User: The target is the ribosomal silencing factor RsfS from Piscirickettsiaceae: MELNAAIELVTKTLDDGKARDIQVIDVTGLASFTDCMVVATGTSTTHVKALGGMVEQAFKDANDPCLGAESGPQPEWMLVDHGNIVIHVMTEQARAYYSLEKLWQVKDDAPKATVDSSNV
The starting minibinder is: SNPYLQLMEFLSEFFRFARENGIKRISEKDVERGLAKAIEEIDFSDRALGVIKRALERVLEQAKKEQGEEPKLSFMELAPAFLADASKELNN

Modelled complex:
């Protein structure tokens, strides 16, 4: 699957699943193992697991299954690896504990795009 | 550049390394091999690489206290402990 199509599939799936704070981070030129990281917040460990499962299923339904996924039985964090896109779903508490907002804070010095992940 | 991003890049690459090699129980030697692979794939800053190495050492030392001299960890035992340790160092 092409990268932009994968990003759209993932962000739509997470938005439909009611994930919060969906962030897409372009890492092209920063790493060679992947091009994009998507981070999203679930409201509970059950929600985190559901969101990760929905992403896995969406790729399976598109006949382009993930390389792998990892979580525990009650995950505060779920990782889904699709090669050129890697998805992390965390509870808000885990995100704050690891201070990961510093990683994904992008200064928005340009006019905001009128289309965010939830509208396109 | 961003050391917090490089922590997540490391964990993402290490997960793939472990999965590609069929590693479900990560040994100290697996950590060494996975780190070497990540260094090939990621242009770590000196700061991020130092933080990563120290965090892995501390996680392995704690595992030795709990399991003995040849500890083995699942990814979901290693990754949260590593991330908590490394991010705490970065926050200082």
């Amino acid at each position: 699957m092409e990268l932009n199509a994968a990003i759209e599939l993932v962000t739509k799936t997470l938005d439909d699943g009611k994930a919060r704070d969906i962030q897409v981070i372009d890492v092209t030129g920063l790493a060679s193992f992947t091009d994009c990281m998507v981070v999203a917040t679930g409201t509970s460990t059950t929600h985190v697991k559901a969101l990760g499962g929905m992403v896995e299923q969406a790729f399976k339904d598109a006949n382009d299954p993930c390389l792998g996924a990892e979580s525990g039985p009650q995950p505060e964090w779920m990782l889904v690896d699709h090669g050129n896109i890697v998805i992390h779903v965390m509870t808000e508490q885990a995100r704050a504990y690891y201070s990961l907002e510093k990683l994904w804070q992008v200064k928005d010095d340009a006019p905001k795009a009128t289309v965010d992940s939830s509208n396109v | 550049s961003n050391p917090y991003l490089q922590l997540m890049e490391f964990l993402s690459e290490f997960f793939r390394f472990a999965r590609e090699n069929g590693i479900k129980r990560i040994s100290e030697k697996d950590v060494e091999r996975g780190l070497a692979k990540a260094i090939e794939e990621i242009d770590f800053s000196d700061r991020a690489l130092g933080v990563i190495k120290r965090a892995l050492e501390r996680v392995l030392e704690q595992a030795k206290k709990e399991q003995g001299e040849e500890p083995k960890l699942s990814f979901m035992e290693l990754a949260p402990a590593f991330l908590a340790d490394a991010s705490k160092e970065l926050n200082n």
How does it sit on the target?

Advisor: The structures and binding effects here are model predictions, so experiments might show something different. The binder docks mainly through helices 1 and 4. Helix 1 crosses a largely hydrophobic surface including target V27, F33, M37 and L79, and its R16 forms a salt bridge with target D81. Helix 4 covers target E70, Y97 and Y98, and both helices meet target W77.

User: Binder Y4 lies against target K102 and L103, while S12 touches F33 and hydrogen-bonds to H88. What do Y4K and S12A do together?

Advisor: Predicted affinity falls, so the start remains the current lead. The mutant has no reliable pose. Losing the ring or the hydrogen bond could be responsible.

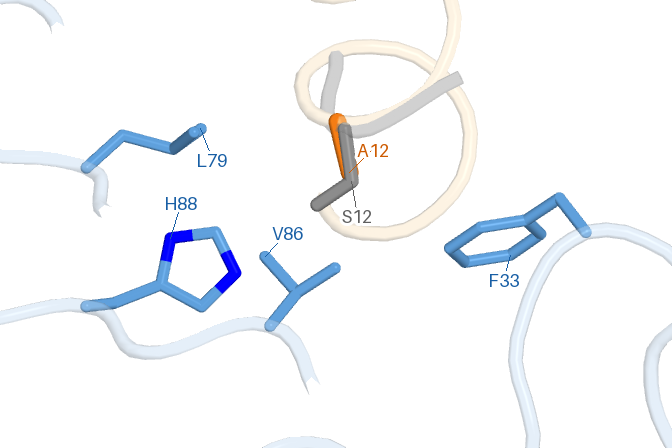
S12A near target F33, V86 and H88, with the old side chain gray, the new one orange and target residues blue. Each close-up shows one of several predicted models, with close polar atoms joined by dashes; only those that persist from model to model count as bonds in the text.

User: What about A84W, where helix 4 meets target Y97 and Y98?

Advisor: It is inferior by the score. Its placement is uncertain, but tryptophan may be too bulky to fit against those tyrosines.

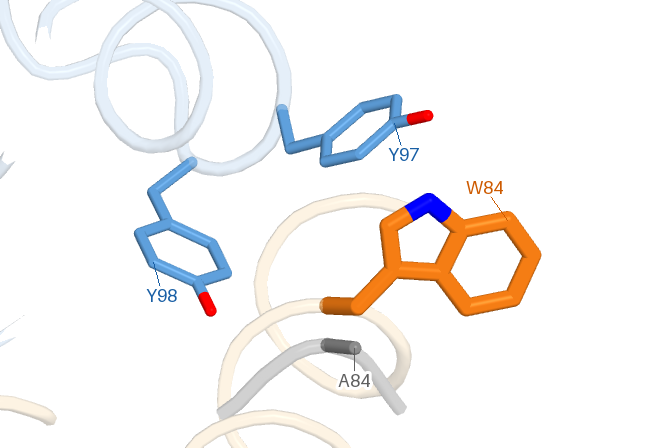
A84W beside target Y97 and Y98.

User: Binder F15 covers target G68, A69, E70, L79 and D81. R19 touches target L67 and G68, hydrogen-bonding to the L67 backbone. How do F15G and R19K fare?

Advisor: Predicted binding is far weaker, with no dependable pose. Glycine may destabilize helix 1, and lysine may not reproduce arginine's contacts, but their effects cannot be separated.

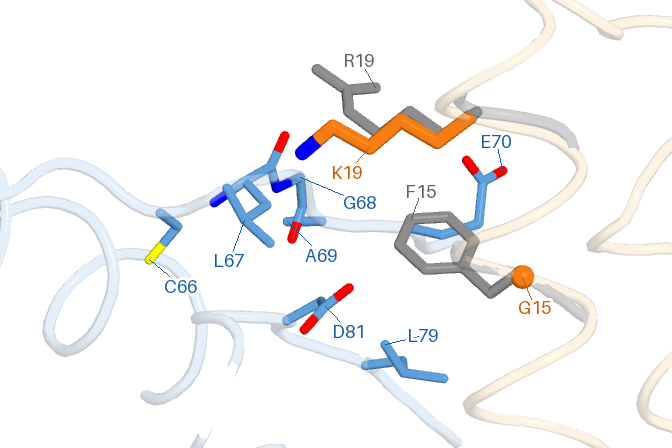
F15G and R19K, laid onto the earlier pose, near target L67, G68, E70 and D81.

User: Binder L5 rests on target V27 and M37, and binder L83 on W77 and Y98. What happens with L5S and L83V?

Advisor: Predicted affinity falls sharply. The mutant cannot be placed confidently, though shortening both leucines plausibly removes hydrophobic packing from both contact helices.

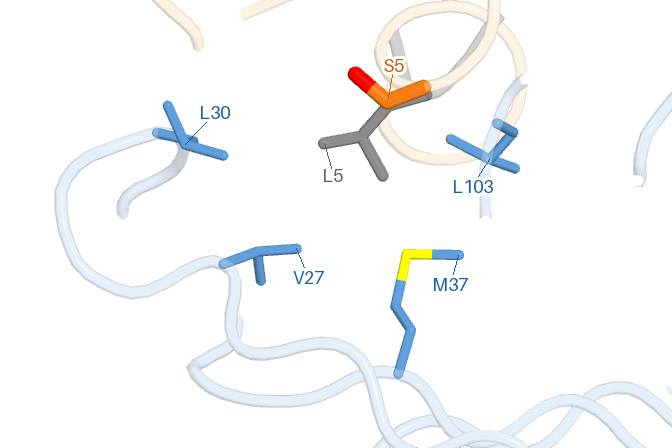
L5S, laid onto the earlier pose, near target V27 and M37.

User: Binder N2, in a loop, only grazes target K102 and L103. Suppose N2L accompanies F15L, replacing the ring over target E70 and L79?

Advisor: That mutant is far inferior by the score. Without a trustworthy pose, contacts cannot explain the drop or assign it to either substitution.

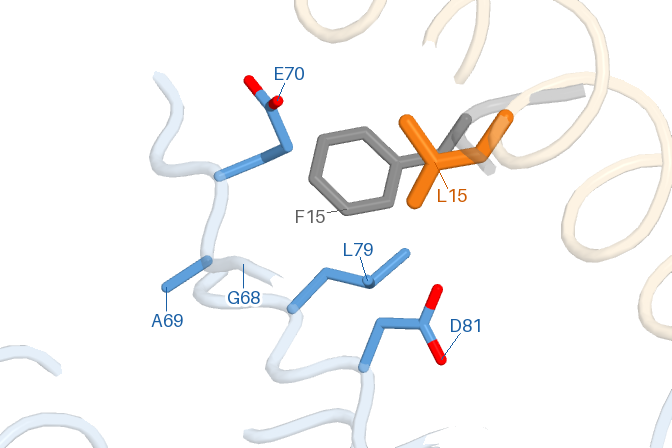
F15L near target G68, E70 and L79.

User: L11 in binder helix 1 touches target W77. How does L11V do?

Advisor: Predicted affinity rises, and this becomes the current lead. V11 still meets W77, while binder M8 loses that contact and binder E41 gains one with target F33. The shorter side chain may let the binder settle differently.

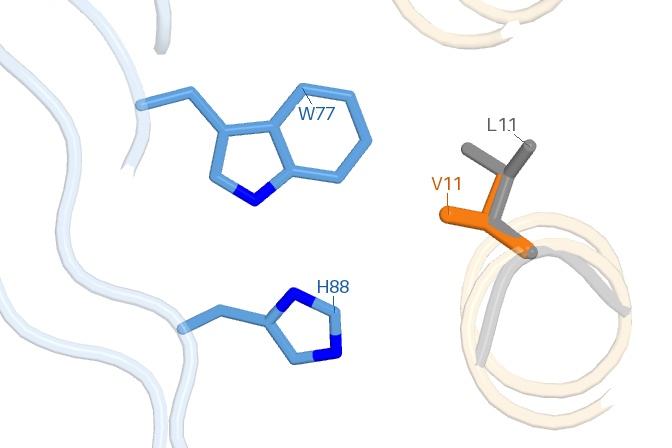
L11V near target W77 and H88, with the old binder laid onto the new pose.

User: And F15L alone on this lead, where the ring still spans target G68 to E70, L79 and D81?

Advisor: Predicted binding is weaker. Leucine reaches only E70 and L79. Binder S12 loses its hydrogen bond to target H88, and binder E41 loses its F33 contact and a backbone hydrogen bond to S32. This suggests that leucine disturbs the fit well beyond its own site.

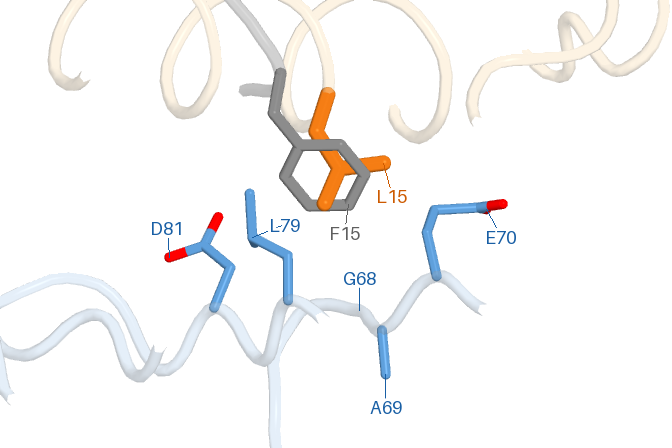
F15L beside target E70, L79 and D81.

User: Binder Y4 contacts target K102 and L103, and binder P80 now contacts W77 and Y98. What comes of Y4H with P80S?

Advisor: Predicted affinity is about unchanged, and neither is kept. H4 retains only K102, while S80 hydrogen-bonds to Y98. Both substitutions may be mild, or their effects may cancel.

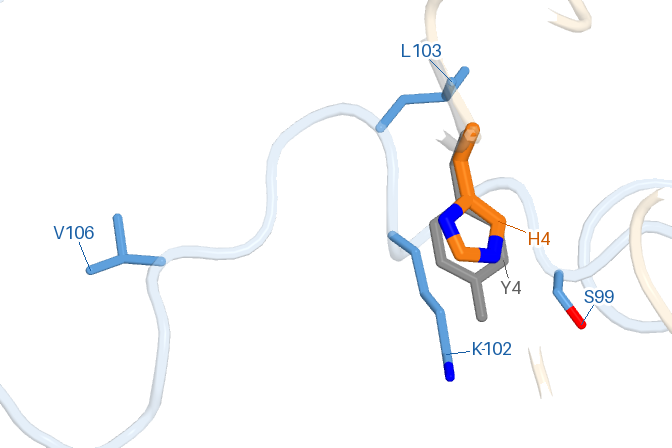
Y4H near target K102 and L103.

User: E9 in binder helix 1 leans on target F33. What does E9L do?

Advisor: Predicted binding is far stronger, making this the current lead. L9 touches target V27, A31, F33 and M37. The likely reason is that leucine fills a nonpolar patch where a charged glutamate is costly to bury. Elsewhere, binder M76 gains target G72, while binder M8 and S87 lose L103 and Y98 respectively.

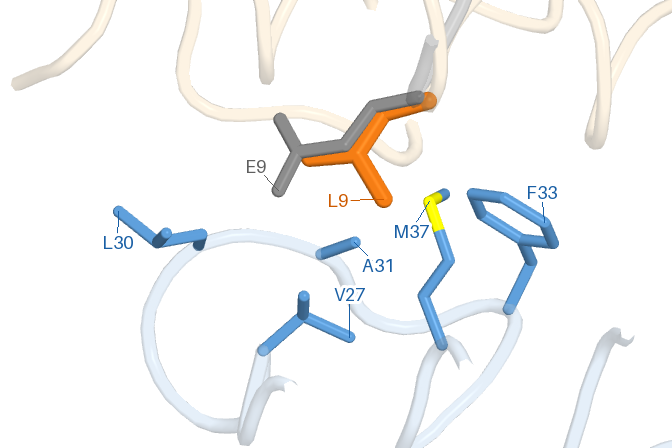
E9L among target V27, A31, F33 and M37.

User: Binder F15 still covers the patch around target E70 and L79, and L83 sits on target W77 and Y98. How about F15A with L83M?

Advisor: The pair is superior by the score, so both join the current lead. A15 only brushes E70 and L79, while M83 keeps W77 and Y98. Binder M8 gains target W77 and M90, and binder S87 regains Y98, though binder M76 and P80 lose some packing. Flexible methionine may improve the fit around W77, and helix-friendly alanine may be tolerated where leucine is not. Neither can be credited alone.

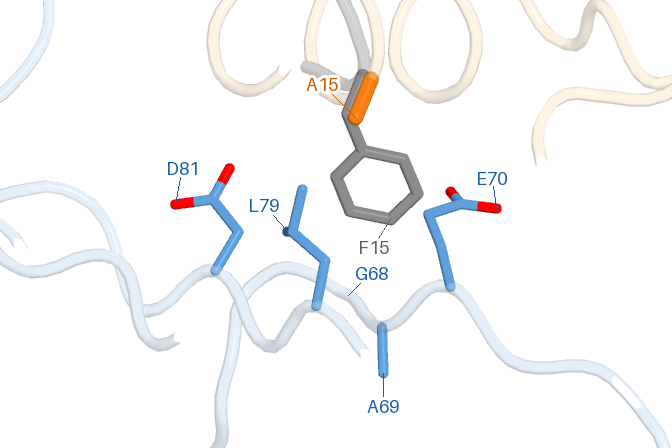
F15A near target G68, E70 and L79.

User: Binder M8 now nestles among target M37, W77, H88, M90 and L100. What follows from M8F?

Advisor: Predicted affinity falls. F8 keeps those neighbors and adds target L103, but binder L9 loses M37. The rigid ring may crowd a pocket to which methionine can adapt.

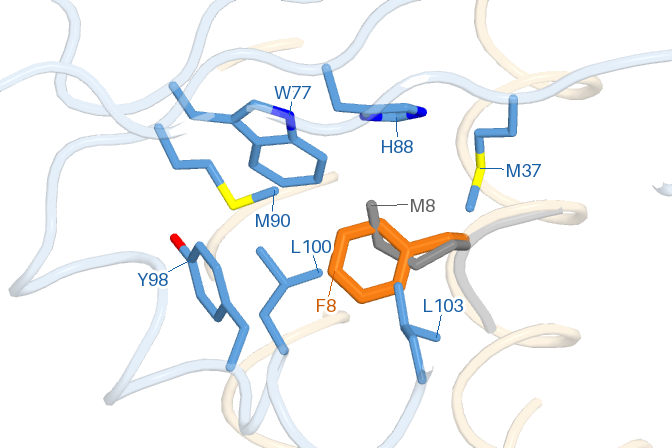
M8F among target M37, W77, H88 and M90.

User: Binder E13 touches target F33. Does E13A matter?

Advisor: Predicted binding stays about level, so E13 remains. Alanine still touches F33, suggesting that the carboxylate contributes little.

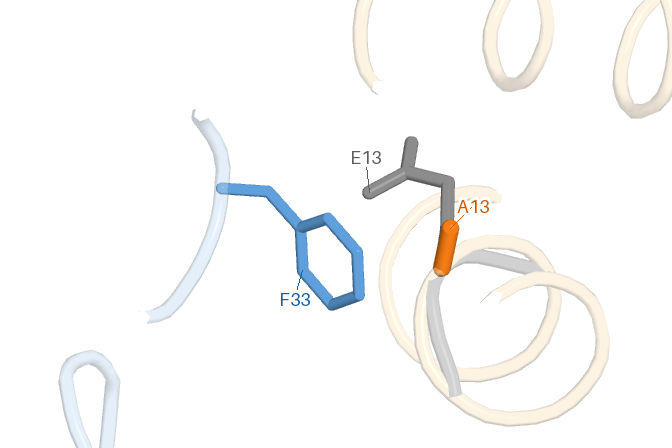
E13A beside target F33.

User: Binder Y4 now rests on target K102, and binder M76 on E70 and S71. What about Y4N with M76L?

Advisor: This mutant is inferior by the score. N4 only skims target K102 and L103, whereas L76 keeps methionine's partners. Binder M8 loses target M90, and binder A79 loses W77. Looser packing may be the cause, arising from either substitution.

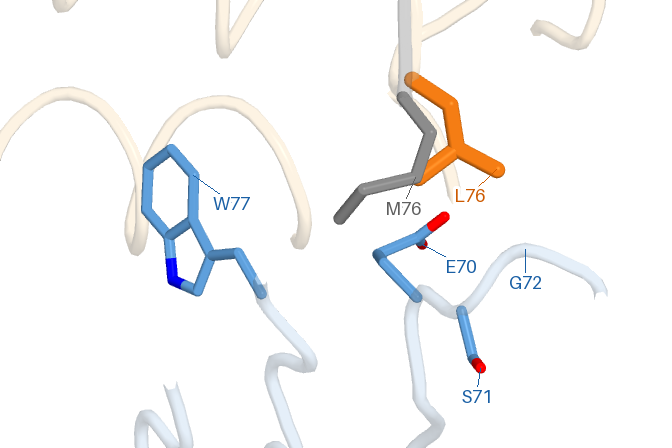
M76L near target E70 and S71.

User: How does E13S compare, at that same binder contact with target F33?

Advisor: It roughly ties the current lead by the score and is not kept. S13 maintains the contact, and binder Y4 gains a hydrogen bond to target K102. As with alanine, the position seems tolerant.

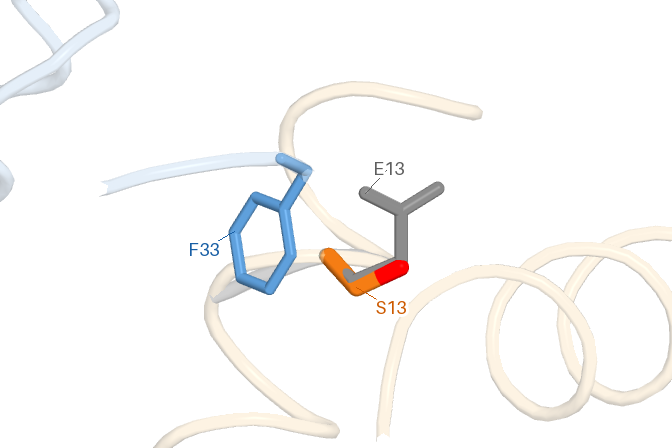
E13S beside target F33.

User: S87 in binder helix 4 meets target Y98. What does S87W bring?

Advisor: Weaker predicted binding. W87 lies against Y98 and hydrogen-bonds to its backbone, and binder Y4 and N91 gain hydrogen bonds to target K102. However, binder M8 loses target W77, so the new bonds may not repay the disturbed central packing.

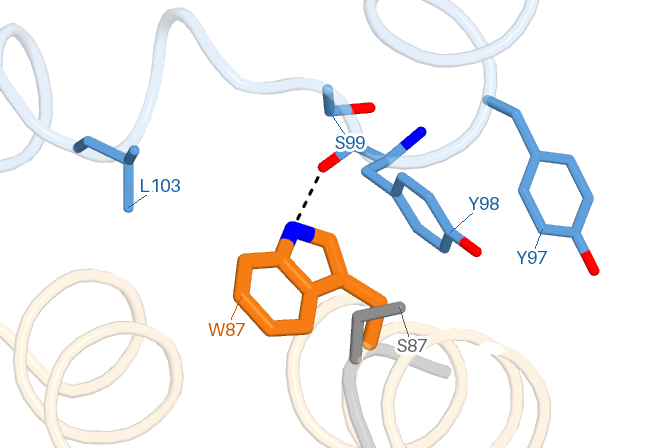
S87W near target Y97, Y98 and S99.

User: Binder P80 now makes only glancing contact with target W77 and Y98. And P80Y?

Advisor: Predicted affinity hardly moves, and proline stays. Y80 touches W77 and hydrogen-bonds to the backbone of target E76 and W77. Those bonds may merely replace ones made with water.

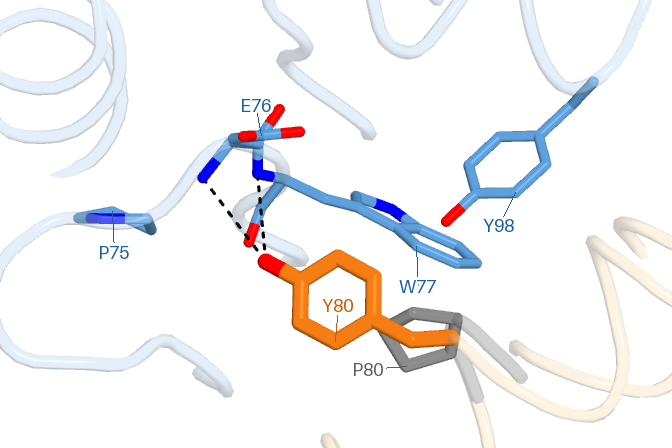
P80Y near target E76, W77 and Y98.

User: Binder L5 now contacts target I25, V27, M37 and L103, while S12 still touches F33 and hydrogen-bonds to H88. What happens with L5R and S12A?

Advisor: Predicted affinity falls steeply. R5 keeps only I25 and L103. A12 touches target F33 and V86 but cannot hydrogen-bond to H88, and binder F75 loses target L79. A charge in a hydrophobic patch and the missing hydroxyl could both contribute.

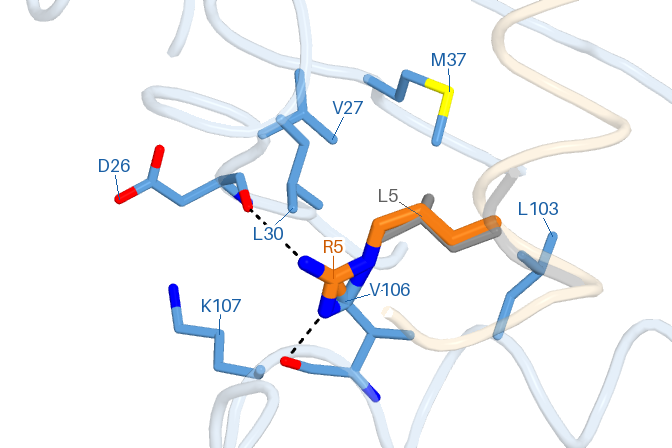
L5R near target V27, M37 and L103.

User: Which design ranks best overall?

Advisor: The one carrying E9L, L11V, F15A and L83M: SNPYLQLMLFVSEFARFARENGIKRISEKDVERGLAKAIEEIDFSDRALGVIKRALERVLEQAKKEQGEEPKLSFMELAPAFMADASKELNN
Its predicted binding is far stronger than the start's, and its interface is modelled with confidence.

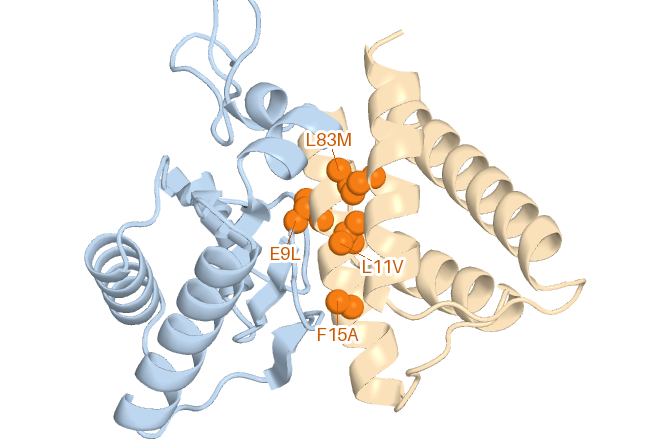
The final complex, with the target pale blue, the binder pale orange and side chains that differ from the start as orange spheres.

User: What does this target want from a binder?

Advisor: The predictions favor aliphatic side chains over target V27, F33 and M37, supplied by binder L5 and, most clearly, L9. Around target W77, they favor flexible M8 and compact V11, with M83 supported only together with A15. The best design also keeps polar anchors: binder S12 hydrogen-bonds to target H88, and binder R16 and R19 form salt bridges with target D81.

Binder positions 13 and 80 appear tolerant. The predictions disfavor phenylalanine at 8, leucine at 15 and tryptophan at 84 or 87. Polar residues at 5, alanine at 12 and glycine at 15 also look risky, though each appears only in paired substitutions. Overall, matching the target's hydrophobic patches without crowding them does more for predicted affinity than adding hydrogen bonds around them.